# Editing a nanobody against quinol monooxygenase YgiN

The starting design is a nanobody that sits against a helical surface of YgiN, a quinol monooxygenase from Pseudomonadota. Every structure and change in binding here is predicted, not measured.

Target: MFVVTVSIEVNAGQVDAFLPLMLQNARASLSSEPGCRQFDVYTNPERPEAVFLFEVYDSAAAFDAHLSSDHFKQFDRVTAEMIASKQVETFTEVQG

Starting design: EVQLVESGGGLVQAGGSLRLSCVASGITIGDSALAWYRQPPGNERDWVATIYGDKLVYADSVKGRFTVSRDNAKNTLYLQMNSLEPEDTATYYCWDFDNDIWGQGTLVTVSS

The predicted pose of the binder on its target:
């Protein structure tokens, strides 16, 4: 499994407009990408502009397919002006 | 082809009400994130409200005054606008996020 975490700071006052778009991107990823296993969206009431994503893919190649998808590219284009900062980290599963 | 057509705009006095319609073709409105935006004269488009599945989210400036609803049989999204103020004067647009398609807009003018 290939895990991606994303920490997003949304511009002040834009979180309510942003979240439905992120949820639609998550739904499209789960329904249209055979290699997307999990796509969870989290908020923190004490930091209302913070959005955290926990994503699980079959492989790094499956994550590359996500980044190339029409639904991600649409999401990325539309939301670019709403995002103050974004940090992406990737992790490979340790096999036991 | 995806197409969105807004209607229902017009001139209304402050405190009045209007209902806007957005008729969709080429999509089923229940499957997409749809939003209302408005563009005041000489300004950029501002987000008004979004419907996503059965979830509704509103901008703070319209909460309690505006209501979004849909009629799946008519493939139509509505914006009910009550207690209108001059600051609500704008061209109102319907937007389909999945396809990045906008309607042509319908003008709402609120006189004092």
């Amino acid at each position: 499994m290939f895990v991606v975490t994303v920490s997003i700071e949304v511009n002040a006052g834009q979180v309510d407009a942003f979240l439905p778009l992120m949820l639609q991107n998550a739904r499209a990823s789960l329904s249209s990408e055979p290699g997307c296993r999990q796509f969870d969206v989290y908020t923190n009431p004490e930091r209302p502009e913070a959005v955290f994503l926990f994503e699980v893919y079959d492989s790094a190649a499956a994550f590359d397919a996500h980044l190339s998808s029409d639904h991600f590219k649409q999401f990325d284009r539309v939301t670019a002006e709403m995002i103050a900062s974004k940090q992406v980290e990737t992790f490979t599963e340790v096999q036991g | 082809e995806v197409q969105l057509v807004e209607s229902g705009g017009g001139l209304v006095q402050a405190g009045g009400s209007l209902r806007l319609s957005c008729v969709a073709s080429g999509i089923t409105i229940g499957d997409s994130a749809l939003a209302w935006y408005r563009q005041p004269p000489g300004n950029e488009r501002d987000w008004v409200a979004t419907i996503y599945g059965d979830k509704l989210v509103y901008a703070d400036s319209v909460k309690g005054r505006f209501t979004v609803s849909r009629d799946n049989a008519k493939n139509t999204l509505y914006l009910q606008m009550n207690s209108l103020e001059p600051e609500d004067t704008a061209t109102y647009y319907c937007w389909d996020f999945d396809n990045d398609i906008w309607g042509q807009g319908t003008l709402v003018t609120v006189s004092s």

Numbering runs sequentially along each chain, without an antibody scheme. In the binder's CDR3, Trp95 and Phe97 cover target Leu21 and Val78, while Asp98 hydrogen-bonds to target Gln24. CDR2 lies along target Asp16, Pro20, Leu23 and Gln24, and framework Trp47 rests on target Asp16 and Ala17. Each design is made from and compared with the best so far, called the reference.

## Lysine in place of Val57

Val57 in CDR2 rests against target Asp16. For binding to the target, lysine here is predicted to be strongly detrimental. No reliable pose emerges, so contacts cannot explain why a seemingly complementary charge fares badly.

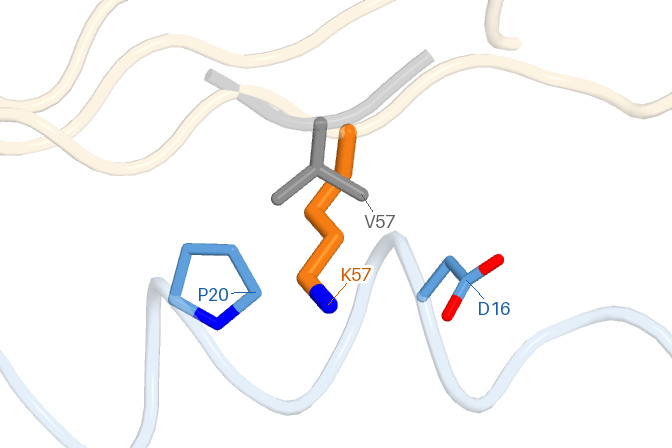
Lysine in place of Val57 near target Asp16 and Pro20, with the old side chain gray, the new one orange and target residues blue. Throughout, dashed lines are the polar contacts of just the one model drawn; only those that persist from model to model count as bonds in the text.

## Alanine in place of Phe97

Binder Phe97 touches target Leu21, Gln24, Gln74, Phe75 and Val78, and its backbone hydrogen-bonds to that Gln74. With alanine, predicted binding goes down sharply. The binder cannot be placed confidently, probably because a methyl group cannot cover the surface the ring did.

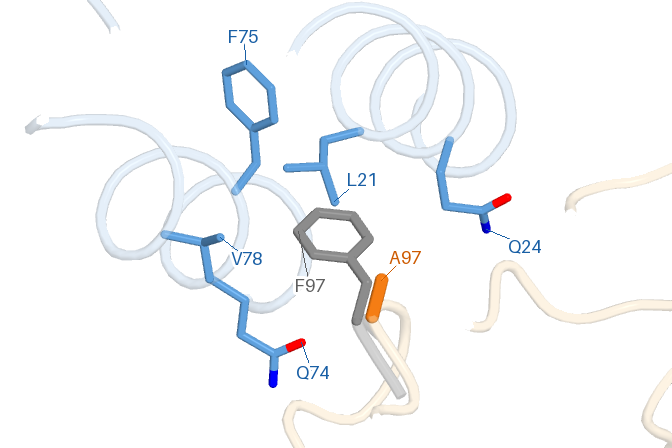
Alanine in place of Phe97, with target Leu21, Phe75 and Val78.

## Asparagine in place of Phe97

This edit swaps the same ring, lying against target Leu21 and Val78, for an amide. Binding would probably be compromised. The pose is again uncertain, and a small polar group likely suits these hydrophobic neighbors poorly.

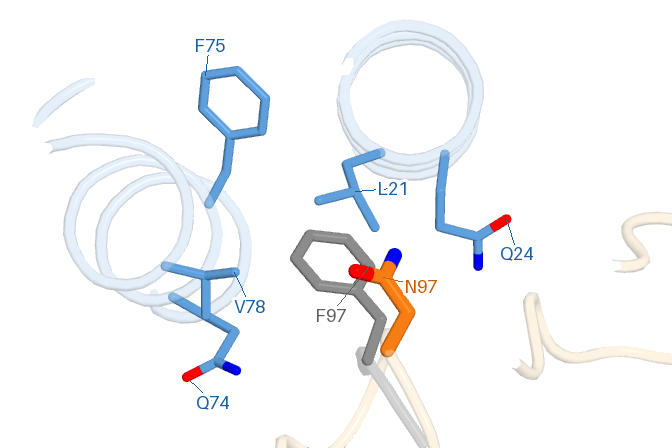
Asparagine in place of Phe97, overlaid on the reference pose by target Leu21 and Val78.

## Tyrosine in place of Phe97

Tyrosine adds a hydroxyl to the ring that meets target Leu21, Phe75 and Val78. Once this edit is made, the modelled interaction is strengthened, and the design becomes the reference. Tyr97 keeps the old contacts except the packing against target Phe75. A more polar ring may suit the nearby target glutamines, though no new bond from it explains the gain.

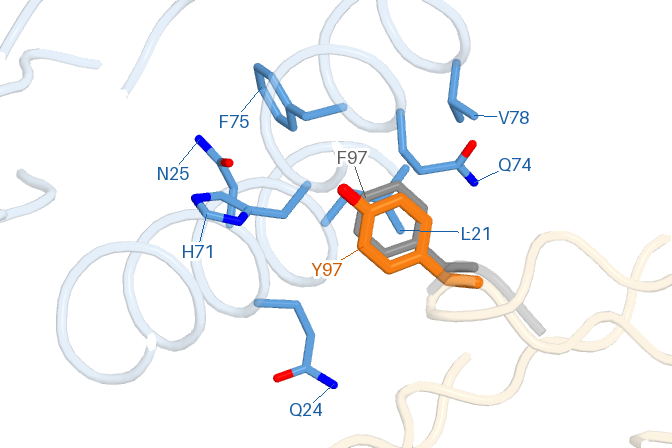
Tyrosine in place of Phe97, among target Leu21, Gln24, Gln74 and Val78.

## Phenylalanine in place of Tyr58, arginine of Tyr97, valine of Asp100

Binder Tyr58 grazes target Asp16, Tyr97 covers the hydrophobic patch, and Asp100 now forms a salt bridge with target Arg77. Together, the edits are predicted to be highly detrimental. No dependable pose results. Losing the ring and the charge pair could both matter, but their effects cannot be separated.

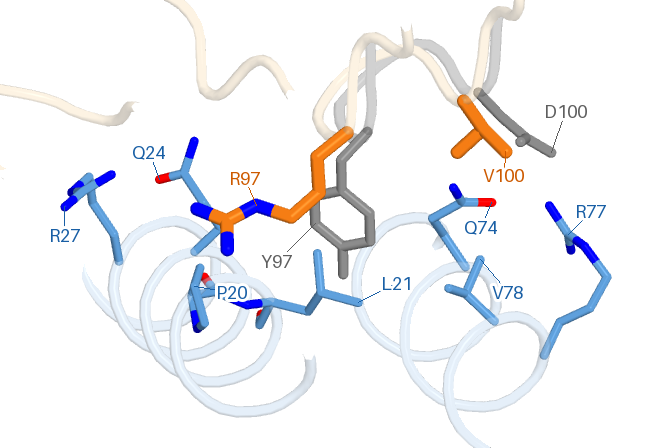
Arginine in place of Tyr97 and valine in place of Asp100, overlaid on the reference pose by target Leu21 and Arg77.

## Valine in place of Ala33

Ala33 in CDR1 touches target Gln24. If valine is introduced, computed binding goes up markedly, and this design becomes the reference. Val33 contacts the same residue. Its added methyl groups may fill the space more snugly, although the contacts alone do not explain so large a gain.

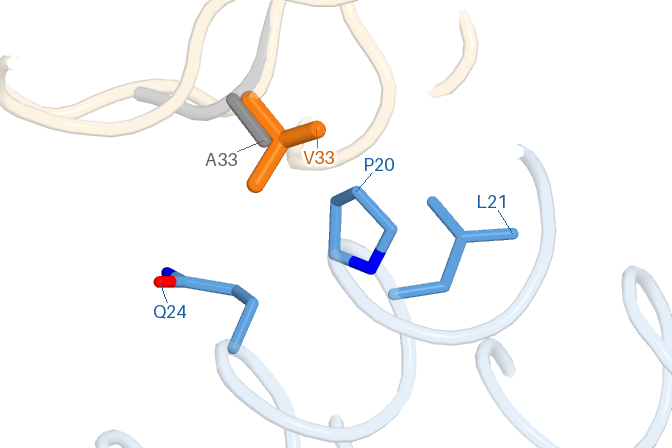
Valine in place of Ala33, beside target Pro20, Leu21 and Gln24.

## Lysine in place of Val57, with Val33 and Tyr97 present

Binder Val57 still leans on target Asp16. With lysine in this background, binding would probably be about unchanged, so the reference stands. Lys57 keeps the contact and adds a salt bridge to that aspartate, whose benefit may be offset by the cost of shedding water. The edit's earlier penalty is gone, perhaps because the binder is now better anchored elsewhere.

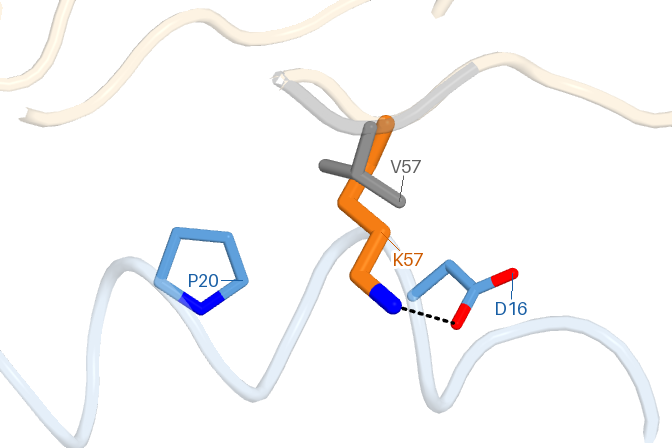
Lysine in place of Val57, near target Asp16 and Pro20.

## Leucine in place of Tyr52, aspartate of Gly53, lysine of Val57

In CDR2, Tyr52 lies against target Pro20, Leu23 and Gln24 and hydrogen-bonds to that leucine's backbone. Binder Gly53 has no steady partner, and Val57 touches target Asp16. Once all three edits are made, the predicted interaction is strengthened, giving a new reference.

Leu52 meets target Pro20 and Arg27, Asp53 forms a salt bridge with that arginine, and Lys57 pairs with target Asp16 while touching Pro20. Elsewhere, the backbone of binder Asp31 bonds to target Gln24, binder Val33 reaches target Leu21, and binder Lys55 meets target Leu23. Matched charges at both ends of this helical stretch may seat the binder better, but no single edit can take the credit.

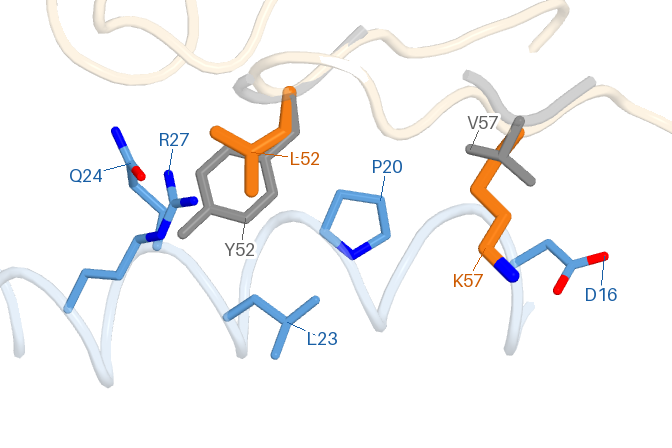
Leucine in place of Tyr52 and lysine in place of Val57, along target Asp16, Pro20 and Arg27.

## Proline in place of Asp98

Asp98 in CDR3 touches and hydrogen-bonds to target Gln24. For binding, proline is predicted to be detrimental. Pro98 keeps the touch but cannot make the bond. Binder Leu52 gains target Leu23, but binder Asp31 loses its bond to target Gln24, and Val33 leaves target Pro20 and Leu21, suggesting that the disturbance spreads to CDR1.

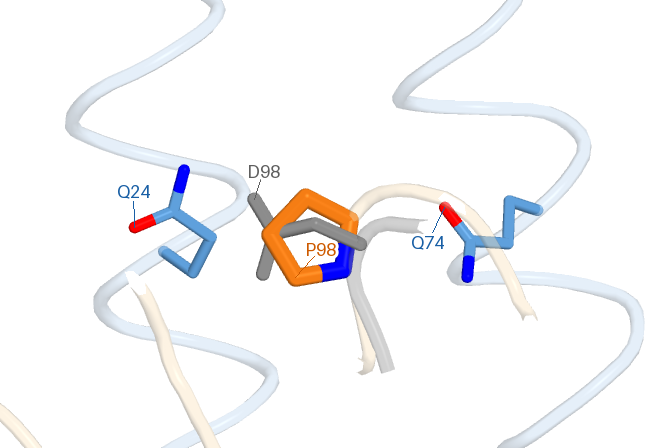
Proline in place of Asp98, with target Gln24 and Gln74.

## Serine in place of Asp98

Here a hydroxyl replaces the carboxylate that bonds to target Gln24. With this edit, binding is expected to go down. Ser98 only brushes target Gln24 and Gln74. Binder Leu52 again gains target Leu23, and binder Asp31 again loses its bond. Since serine and proline share these lost hydrogen bonds, they are a likelier cause than proline's rigidity alone.

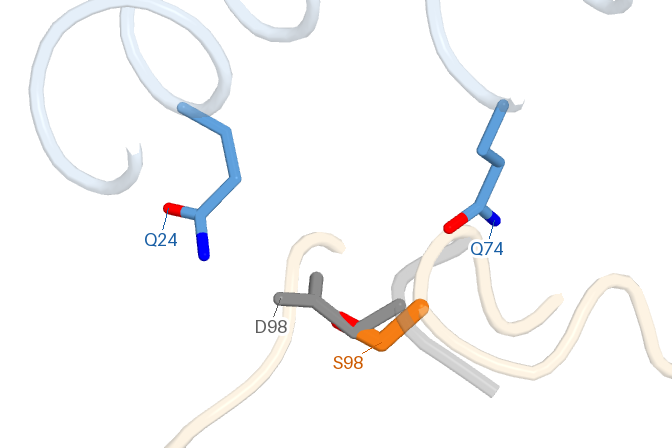
Serine in place of Asp98, with target Gln24 and Gln74.

## Asparagine in place of Asp53, leucine of Lys55, isoleucine of Tyr97

Binder Asp53 pairs with target Arg27, and binder Lys55 rests on target Leu23, near the arginine's like charge. Binder Tyr97 covers its patch and now also bonds to the backbone of target Phe75. If these edits were made, binding would probably be severely compromised. Asn53 and Leu55 find no steady partners, Ile97 merely grazes target Gln24, and CDR1 loses contacts. Any relief of charge repulsion seems outweighed by these losses.

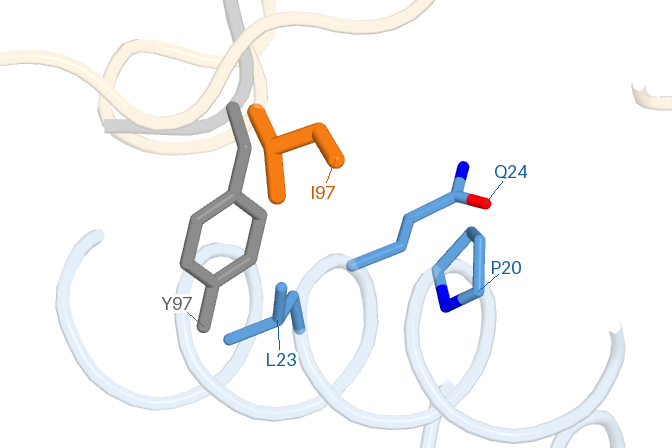
Isoleucine in place of Tyr97 near target Pro20, Leu23 and Gln24, with the reference overlaid on the new pose.

## Tyrosine in place of Thr50

Thr50 in CDR2 sits against target Pro20. Once tyrosine is introduced, the modelled interaction is greatly undermined. Tyr50 reaches target Ala17, Pro20 and Leu21, but binder Val33, Lys55 and Tyr97 lose their links to target Leu21, Leu23 and Phe75, respectively. The bulky ring probably acts as a wedge, gaining contacts at its neighbors' expense.

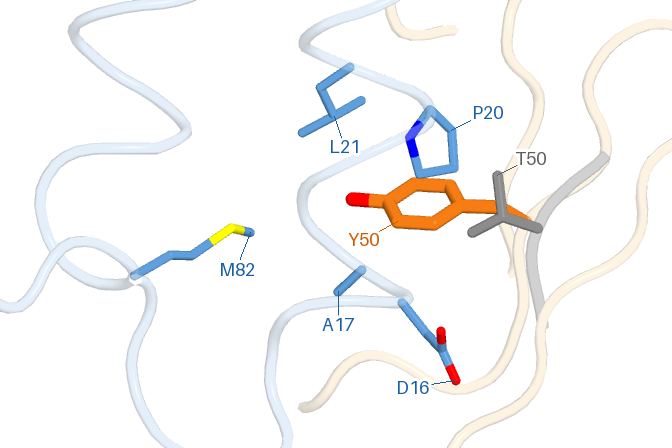
Tyrosine in place of Thr50, with target Ala17, Pro20 and Leu21.

## Asparagine in place of Asp53, phenylalanine of Tyr97, threonine of Asp100

Binder Asp53 and Asp100 pair with target Arg27 and Arg77, while Tyr97 bonds to the backbone of target Phe75. This combination is predicted to be very detrimental, and it yields no trustworthy pose. Although the ring remains, both charges and the hydroxyl go, suggesting that aromatic packing needs polar support.

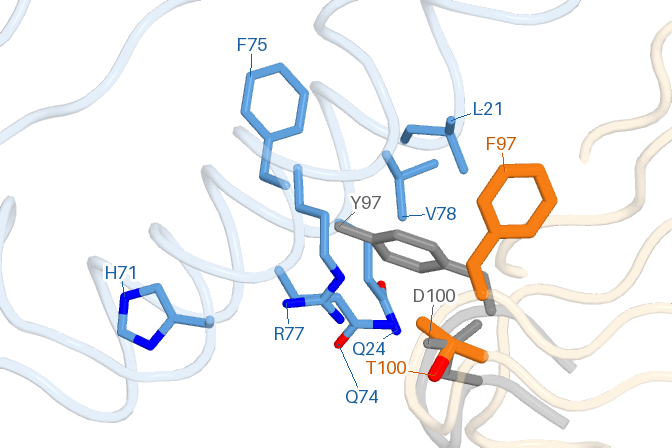
Phenylalanine in place of Tyr97 and threonine in place of Asp100, overlaid on the reference pose by target Phe75 and Arg77.

## Arginine in place of Tyr97

Binder Tyr97 lies among target Leu21, Gln24, Gln74 and Val78. If arginine alone is introduced, predicted binding falls steeply. The binder's placement becomes uncertain. A flexible, charged side chain is probably a poor substitute for a ring on this partly hydrophobic surface.

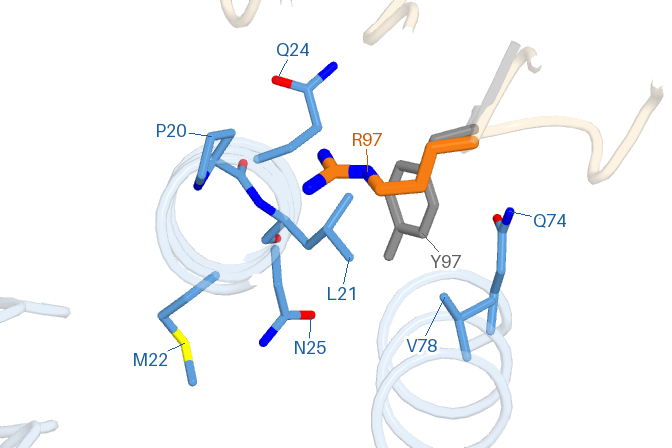
Arginine in place of Tyr97, overlaid on the reference pose by target Leu21, Gln24 and Val78.

## Phenylalanine in place of Tyr58, threonine of Tyr97, serine of Asp98

Binder Tyr58 skims target Asp16, Tyr97 covers target Leu21 and Val78, and Asp98 bonds to target Gln24. With these edits, binding would probably be badly compromised. No pose is convincing. Serine at 98 is unfavorable alone, and losing the neighboring ring plausibly adds to the cost.

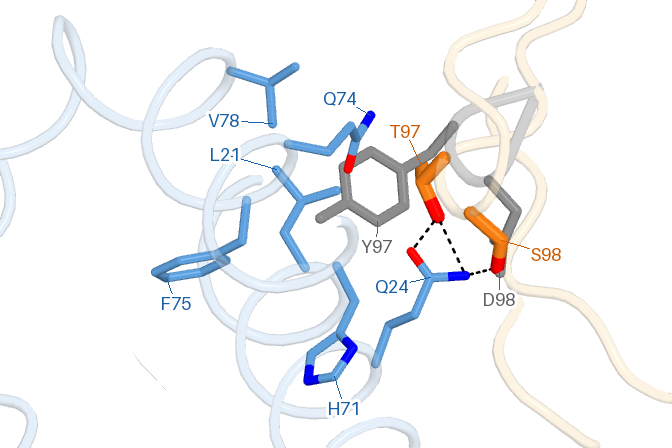
Threonine in place of Tyr97 and serine in place of Asp98, with target Leu21, Gln24 and Gln74.

## Threonine in place of Leu52

Leu52 in CDR2 contacts target Pro20 and Arg27. Once threonine replaces it, the computed interaction is much weakened. Thr52 scarcely reaches target Pro20, binder Asp31 loses its bond to target Gln24, and Val33 leaves target Pro20 and Leu21. Threonine likely lacks the reach that both leucine and tyrosine offer.

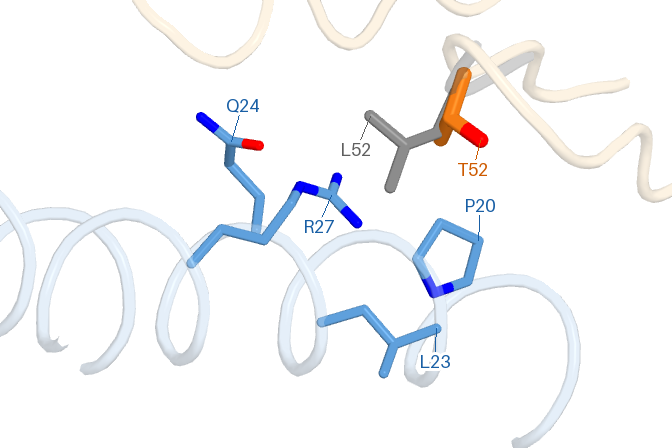
Threonine in place of Leu52, with target Pro20, Leu23 and Arg27.

## The resulting design and what the target wants

The best design carries valine in place of Ala33, leucine of Tyr52, aspartate of Gly53, lysine of Val57 and tyrosine of Phe97. It is predicted to bind far better than the start, with a confidently modelled interface.

Final design: EVQLVESGGGLVQAGGSLRLSCVASGITIGDSVLAWYRQPPGNERDWVATILDDKLKYADSVKGRFTVSRDNAKNTLYLQMNSLEPEDTATYYCWDYDNDIWGQGTLVTVSS

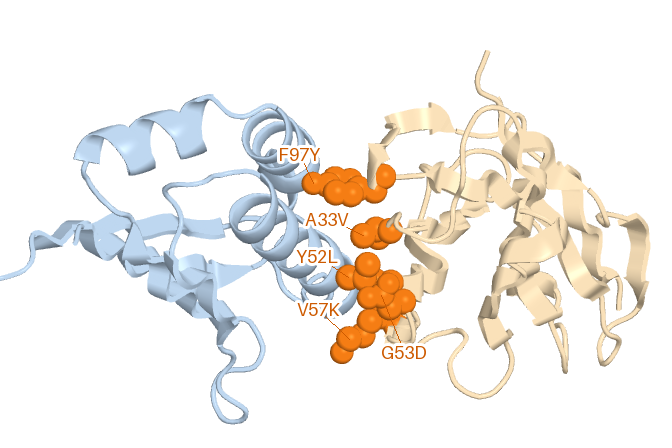
The whole final complex, with the target pale blue, the binder pale orange and side chains that differ from the start as orange spheres.

The predictions favor an aromatic ring at binder position 97, preferably tyrosine, joining Trp95 over target Leu21 and Val78. They also favor compact, hydrophobic valine at 33, a side chain with leucine's reach at 52, and aspartate at 98 to hydrogen-bond with target Gln24.

Around this core, binder Asp53, Lys57 and Asp100 complement target Arg27, Asp16 and Arg77. Support for these pairs is less direct, since the aspartates change only alongside other edits and lysine alone is at best neutral.

The predictions argue against small or charged replacements for the ring at 97, tyrosine's bulk in place of the small Thr50, a short polar residue at 52, and edits that break the hydrogen bonds to target Gln24.